The target was the co-chaperone DjlA N-terminal domain-containing protein from Caudoviricetes.

Target sequence: MGLFGFGKKKVSQKVEQMRATAGKLESKDTVEAGIAVMVGVAFADKSCSDEEIEILENVIESDDTFAEWRSETQAMTNKWIAKFQKFHRGAMMDLEKEFNDLKGDPAGQKRALLCGIAVAEDDEGIGAEEKAFLEKVAGWAGIRLDTML

Starting minibinder sequence: MTEIEELKEEAERELNEVTERMEERLEEAEEEGFSPSAVRLLSRIMGIIIFFYAFYIRQLEELEEQ

The predicted pose of the binder on its target:
């Protein structure tokens, strides 16, 4: 039903999935990696123009819909939005570095990927561009994405 | 009702209101002529916001359990 990707029946299911994923994040490094993967999912479809992205950023910054952001989380999210918008390949390199910094924490790497999966999934599954992005990130962690789906 | 329970109930009400407003904002974006790709990008960023409401609510639940 919804262009939002949740559908009314599935909104409560999606929120519950996100609560479970959020409760598994244990460190600041894992939270940032999760944010970065979620933003990467959002930008996996590269068909938006720079003008459209700039307009969307202004909506996010000024619309009351977004007024309840926690400031630290908002700063991290805006940082990664800017990275992916400005230079997508550079953002991918920065994301790989974030994931490599977590090589001592395989559970944290999985949790960060689960954040991305939660944002990518809708009523029809995961789109091809989002799946390719998640497969690349999973590869950095030595994880087969199909074991997490 | 404890103070943590009250904060949690308020956060859950805010999440429901924000979710409804998000659906309205996506309809407005379509009416403003945003491409399907732009609407999808906005929707995914909204999903990140929902994630942080869920994160905040989960942290409150953990405090209740202590």
């Amino acid at each position: 039903m919804g262009l939002f990707g949740f559908g009314k029946k599935k909104v409560s299911q999606k929120v519950e999935q996100m609560r479970a994923t959020a409760g598994k994040l244990e460190s600041k490094d894992t939270v940032e990696a999760g944010i970065a993967v979620m933003v990467g999912v959002a930008f996996a479809d590269k068909s938006c123009s720079d003008e459209e992205i700039e307009i969307l950023e202004n909506v996010i910054e000024s619309d009351d819909t977004f007024a309840e952001w926690r400031s630290e989380t908002q700063a991290m999210t805006n940082k990664w939005i800017a990275k992916f918008q400005k230079f997508h390949r550079g953002a991918m390199m920065d994301l790989e570095k974030e994931f490599n910094d977590l090589k001592g924490d395989p559970a944290g790497q999985k949790r960060a990927l689960l954040c991305g999966i939660a944002v990518a999934e809708d009523d029809e599954g995961i789109g091809a561009e989002e799946k390719a992005f998640l497969e690349k990130v999973a590869g950095w962690a030595g994880i087969r994405l199909d074991t997490m789906l | 009702m404890t103070e943590i329970e009250e904060l949690k109930e308020e956060a859950e009400r805010e999440l429901n209101e924000v979710t409804e407003r998000m659906e309205e904002r996506l309809e407005e974006a379509e009416e403003e002529g945003f491409s399907p790709s732009a609407v999808r990008l906005l929707s995914r960023i909204m999903g990140i916001i929902i994630f942080f409401y869920a994160f905040y609510i989960r942290q409150l639940e953990e405090l209740e359990e202590q």

All structures and outcomes reported here were predicted by a structural model and, though plausible, have not been checked by experiment.

## Mutant 1: R25W, I48W, E62W

The combination of R25W, I48W and E62W scored far below the starting design, which remained the incumbent. Binder Arg25, in helix 1, had formed a salt bridge with target Asp63, while binder Ile48, in helix 2, had rested against target Met38 and Val39. The mutant could not be placed reliably on the target. Crowding by tryptophan at position 48 was a plausible cause, but was not tested alone.

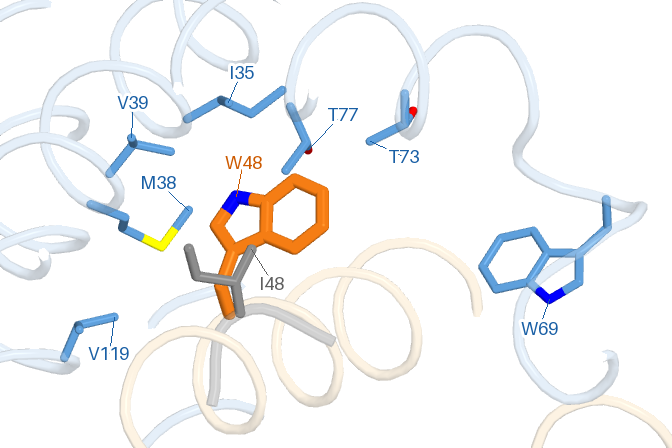
I48W, with the old side chain in gray, the new one in orange and target residues, including Ile35, Met38 and Val39, in blue. These views use one predicted model apiece and draw its polar contacts as dashes; the discussion ignores those that don't recur across predictions.

## Mutant 2: R21H, A54S, E61K

Together, R21H, A54S and E61K were computed to be unfavorable. Binder His21 still touched target Thr65 but lacked the arginine's salt bridge to Asp63. At binder position 54, the more polar serine kept contact with target Arg19 and lost Met18, and binder Lys61 found no lasting partner. The binder also shifted on the target, making the separate effects hard to distinguish.

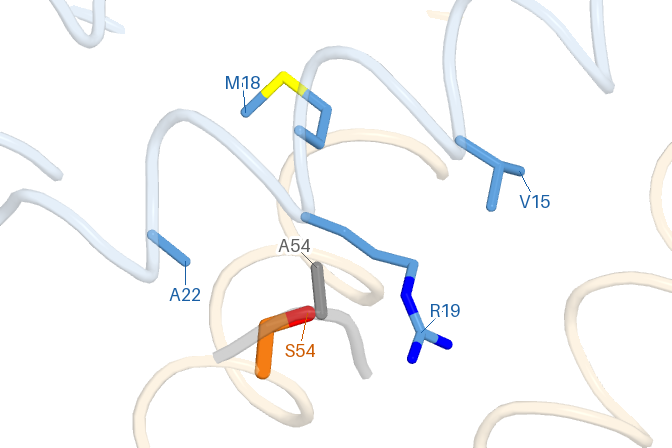
A54S beside target Val15, Met18, Arg19 and Ala22.

## Mutant 3: L42I

L42I alone scored below the incumbent. Binder Leu42 had packed against target Leu56 and Ile60, whereas isoleucine only grazed Leu56, and binder Ser43 lost its hydrogen bond to the backbone of target Phe4. Since both side chains are hydrophobic and equal in size, shape probably mattered: isoleucine branches closer to the backbone.

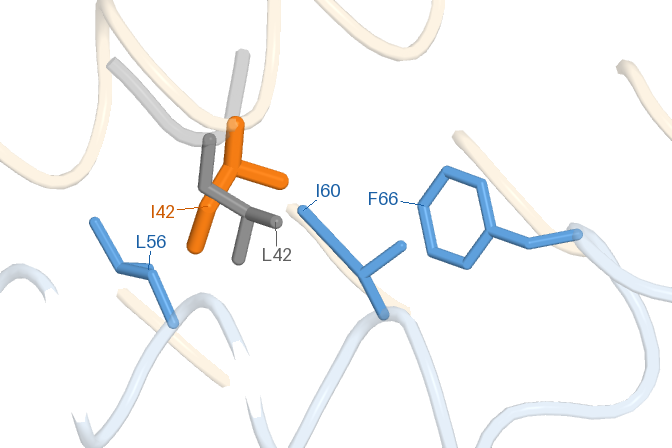
L42I with target Leu56, Ile60 and Phe66.

## Mutant 4: E14H, S37Q, I57R

The mutant carrying E14H, S37Q and I57R was computed to be unfavorable. Binder His14 replaced a likely repulsion from target Glu68 with a hydrogen bond. However, binder Gln37 touched target Ser47 without the serine's hydrogen bond, and binder Arg57 brought a positive charge close to target Arg19. These costs may have outweighed the relief at position 14.

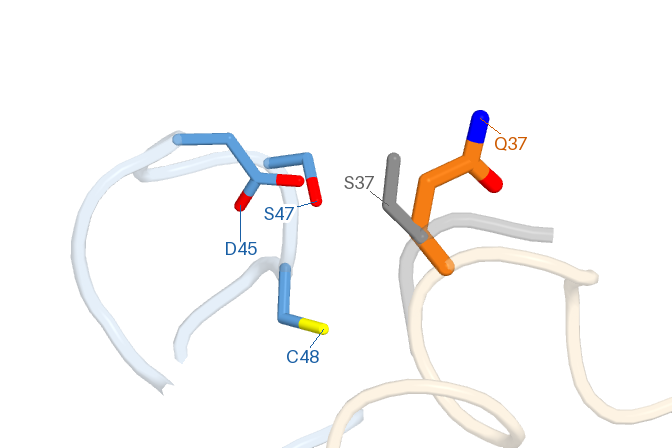
S37Q near target Asp45, Ser47 and Cys48.

## Mutant 5: F55Y

F55Y scored above the starting design and became the incumbent. The binder's ring kept its contact with target Ala22 and exchanged Leu25 for Val31, while binder Phe34 and Leu42 both reached target Val59. No hydrogen bond to the target appeared for the added hydroxyl, so the benefit may have come from adjusted packing.

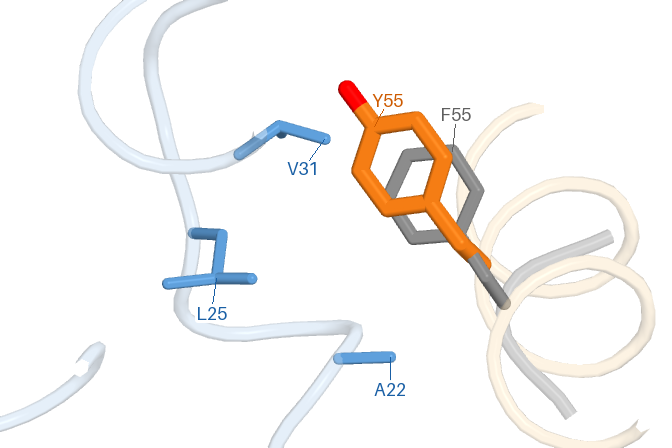
F55Y among target Ala22, Leu25 and Val31.

## Mutant 6: E23Q, I48V, Y55F

Combining E23Q and I48V with the reversion Y55F gave a mutant that scored below the incumbent. Binder Gln23 settled against target Val11, and the shorter binder Val48 kept target Met38 but traded Val39 for Ile35. Binder Phe55 touched target Leu25 and Val31 without Ala22. Undoing the favorable tyrosine probably contributed, leaving the effect of valine uncertain.

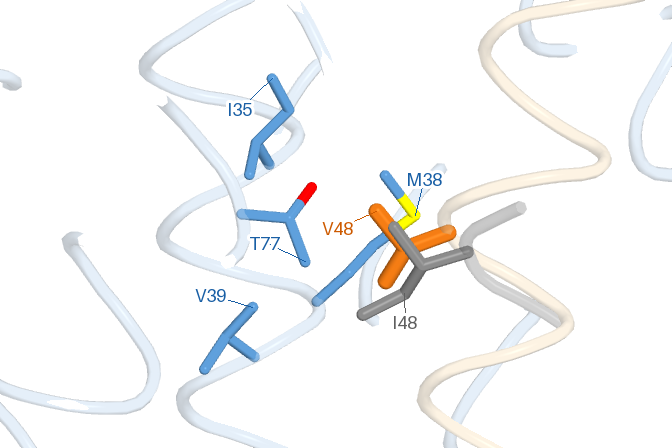
I48V with target Ile35, Met38, Val39 and Thr77.

## Mutant 7: R44K, G47I, Q59K

R44K, G47I and Q59K were computed to be favorable as a set and were carried forward. Binder Gly47 had scarcely reached the target, but isoleucine there met target Phe6, Lys14, Met18 and Val119. Binder Lys44 preserved the salt bridge to target Glu130, although the arginine's hydrogen bond to the backbone of target Ala120 disappeared. Position 59 stayed peripheral. Filling a largely hydrophobic space at position 47 was an attractive explanation, though no mutant isolated it.

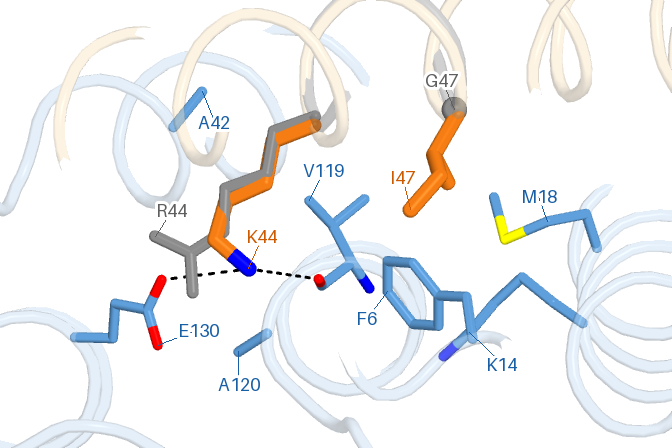
R44K and G47I with target Phe6, Lys14, Met18, Ala42, Val119, Ala120 and Glu130.

## Mutant 8: F34R, L41F, F52I

With F34R, L41F and F52I, the design scored above the incumbent and replaced it. In the binder's loop, Arg34 gave up the phenylalanine's hydrophobic contacts for salt bridges to target Glu51 and Glu54. Binder Phe41 retained target Ala42, Phe43 and Leu56, lost Cys48, and added Glu52 and Ile55. The smaller binder Ile52 kept only target Thr77, releasing Trp69, Thr73 and Gln74. Charge pairing and broader packing at position 41 may both have helped, but their shares were unresolved.

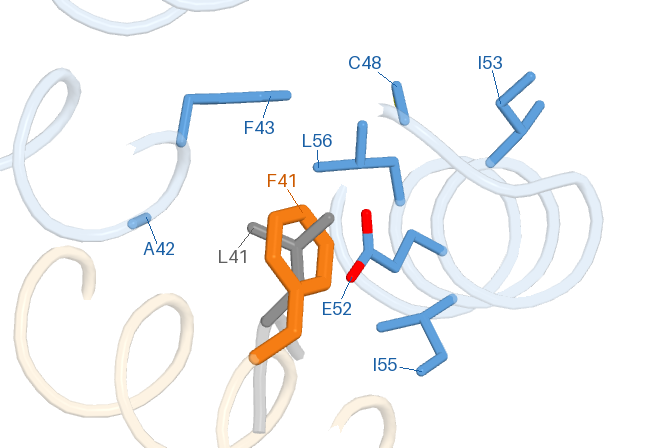
L41F amid target residues including Ala42, Phe43, Glu52, Ile55 and Leu56.

## Mutant 9: E23L

E23L scored about level with the incumbent and was not retained. Binder Leu23 kept the contact with target Val11 and added Lys8. Elsewhere, binder Arg21 lost its salt bridge to target Asp63 and binder Ile49 left target Phe66, possibly cancelling the local gain.

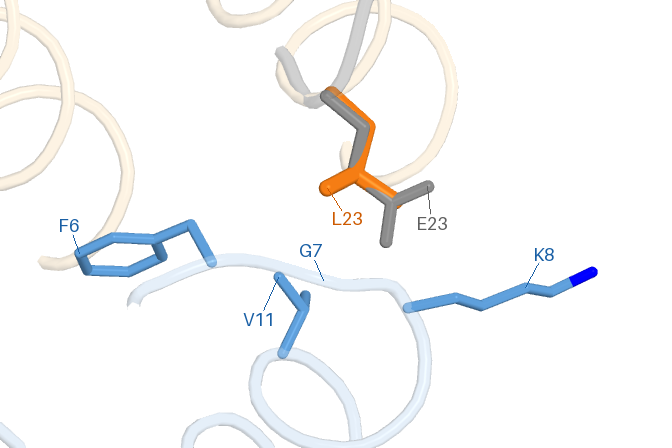
E23L beside target Phe6, Gly7, Lys8 and Val11.

## Mutant 10: L7K, E14Q, T19I

The mutations L7K, E14Q and T19I were computed to be roughly neutral, and the incumbent stood. Binder positions 7 and 14 had no persistent target contact before or after, and position 19 only brushed target Val11 and Val15 with either side chain. These helix 1 sites appeared tolerant because they contributed little to the interface.

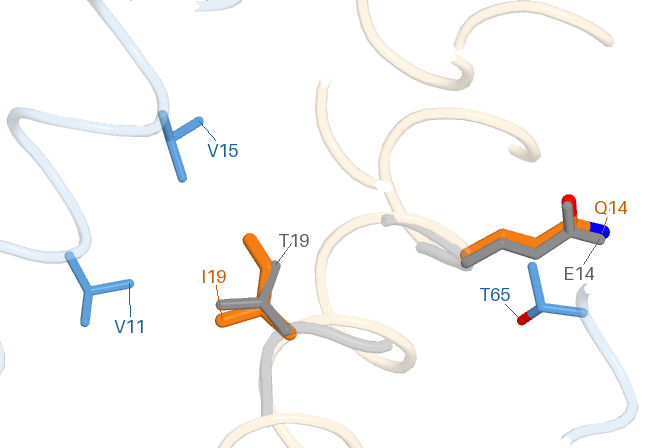
E14Q and T19I with target Val11, Val15 and Thr65.

## Mutant 11: E17L, P36W, I50Y

Introducing E17L, P36W and I50Y was computed to be strongly unfavorable. Binder Ile50 had lain against target Val15 and Met18, whereas tyrosine left Met18 for Val11. Binder Leu17 gained packing with target Thr65, and binder Trp36 had no stable partner. A bulky, partly polar ring may have suited position 50 poorly, but these modest contact changes did not explain the size of the drop.

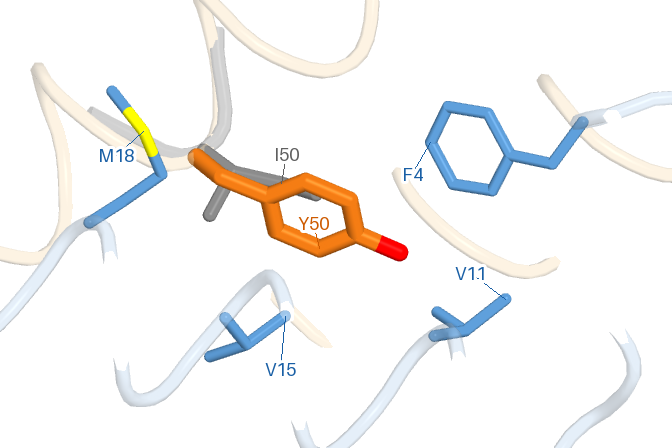
I50Y near target Phe4, Val11, Val15 and Met18.

## Mutant 12: Y56H

Y56H scored much the same as the incumbent, which was kept. Binder His56 lost the tyrosine's contact with target Trp69, and binder Tyr53 also withdrew from that residue, while binder Met22 gained target Phe66. The aromatic packing around Trp69 therefore seemed dispensable or easily compensated.

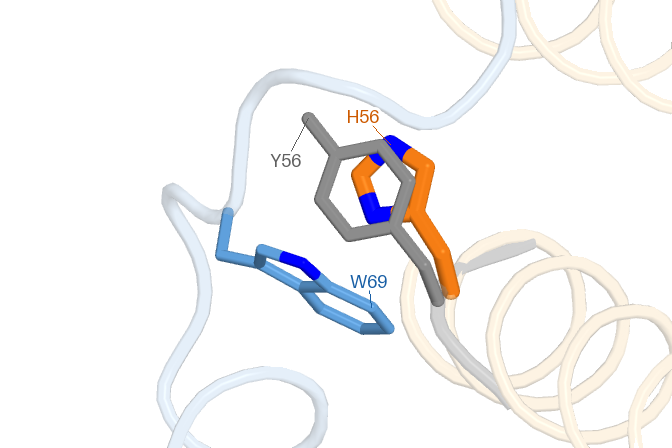
Y56H and target Trp69.

## Mutant 13: I48Y, F51Y, R58L

The mutant with I48Y, F51Y and R58L scored far below the incumbent. Binder Ile48 had contacted target Met38 and Val39, binder Phe51 had nestled among target Met18, Ala22, Leu25, Ile35 and Met38, and binder Arg58 had touched target Gly23. No dependable arrangement of the mutant complex emerged. Added bulk and hydroxyl groups in these nonpolar surroundings were likely causes, consistent with the earlier mutant containing I48W.

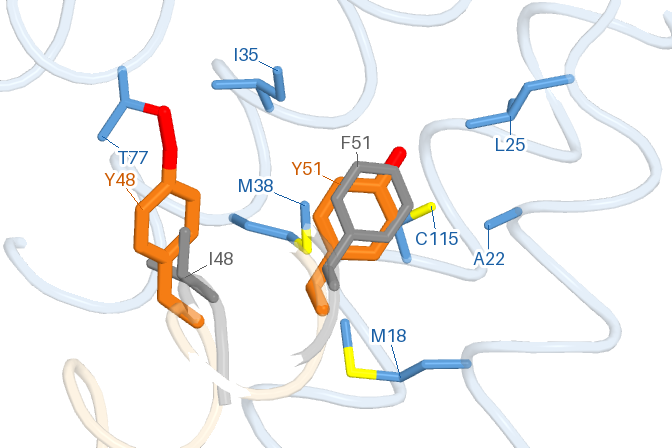
F51Y and I48Y with target residues including Met18, Ala22, Leu25, Ile35 and Met38.

## Mutant 14: S35A, R40Y, Y55A

S35A, R40Y and Y55A were jointly computed to be highly unfavorable. Binder Ala55 lost the ring's packing with target Val31 and Thr73 and hardly reached Ala22. Binder Ala35 could not maintain the serine's hydrogen bond to target Glu51, and the neighboring Arg34 lost its salt bridge to that residue. A new hydrogen bond from binder Tyr40 to target Glu130 apparently did not compensate.

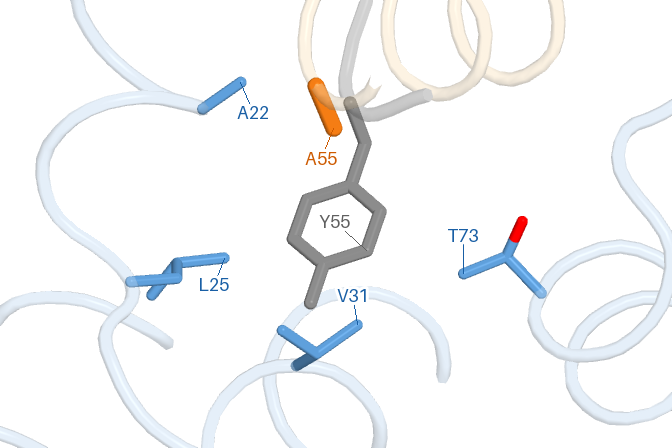
Y55A with target Ala22, Leu25, Val31 and Thr73.

## Mutant 15: S35Y, K44Y, M46D

A design bearing S35Y, K44Y and M46D scored below the incumbent. Binder Tyr44 preserved the local packing but offered target Glu130 a hydrogen bond in place of a salt bridge. Binder Tyr35 lost the hydrogen bond to target Glu51, and binder Asp46, like the methionine before it, made no sustained contact. The binder shifted and also lost salt bridges to target Glu51 and Asp63, so poorer charge pairing may have contributed.

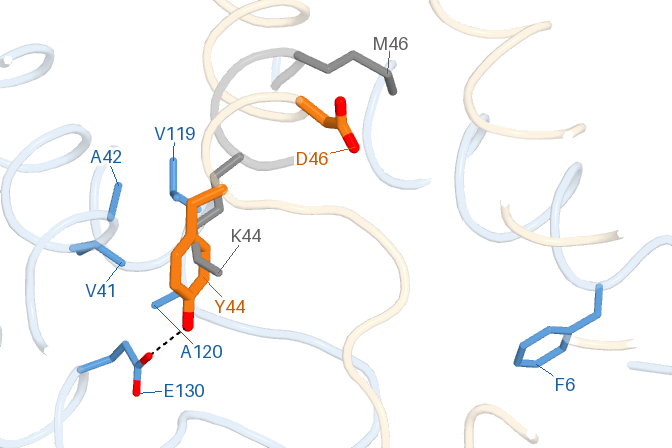
K44Y and M46D with target Phe6, Val41, Ala42, Val119, Ala120 and Glu130.

## Mutant 16: R21K, R25D, A38W

R21K, R25D and A38W together scored on a par with the incumbent and were not adopted. Binder Lys21 and Asp25 lost the arginines' contacts with target Asn58, Val59 and Asp63. Binder Trp38 lay against target Glu52 and Ile55, where alanine had touched Glu51. The binder moved, and its Arg40 formed a salt bridge with target Asp45, suggesting that new contacts offset those lost.

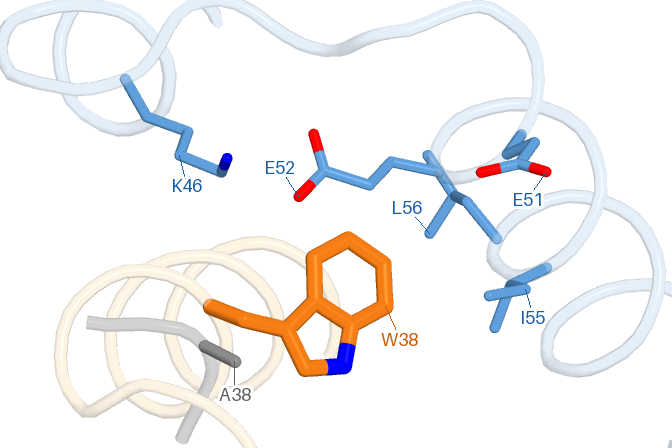
A38W beside target Lys46, Glu51, Glu52, Ile55 and Leu56.

## Final design and target preferences

Mutant 8 was the best design overall, carrying F34R, L41F, R44K, G47I, F52I, F55Y and Q59K. It scored far above the starting design, and its interface was predicted with confidence.

Final sequence: MTEIEELKEEAERELNEVTERMEERLEEAEEEGRSPSAVRFLSKIMIIIIFIYAYYIRKLEELEEQ

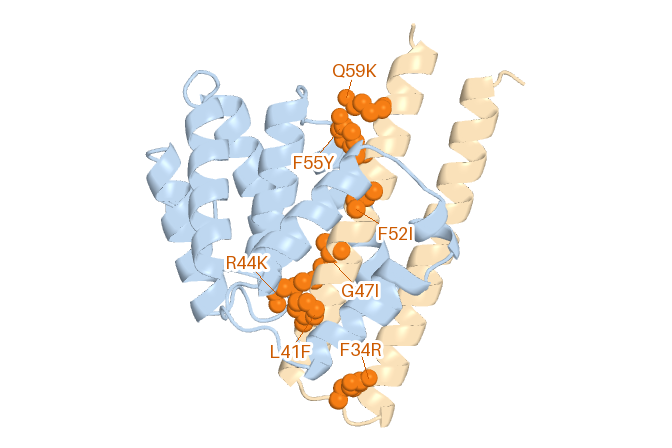
The whole final complex, with the target in pale blue, the binder in pale orange and side chains that differ from the start as orange spheres.

The predictions favored a binder whose second helix presented a closely fitted hydrophobic face. Isoleucines at binder positions 47, 48 and 50 covered target Val15, Met18, Met38, Val39 and Val119, flanked by phenylalanines at 41 and 51. Single mutations supported tyrosine over phenylalanine at 55 and leucine over isoleucine at 42; the other preferences were inferred from combined mutations.

Around that face, the predictions favored positive side chains opposite acidic ones, with binder Lys44 facing target Glu130 and binder Arg34 facing target Glu51 and Glu54. Binder Ser35 added a hydrogen bond to target Glu51, while position 56 and several helix 1 sites tolerated change. The disfavored combinations suggested avoiding large aromatic residues at 48, tyrosine at 50 or 51, removal of the ring at 55 and loss of the positive charge at 44.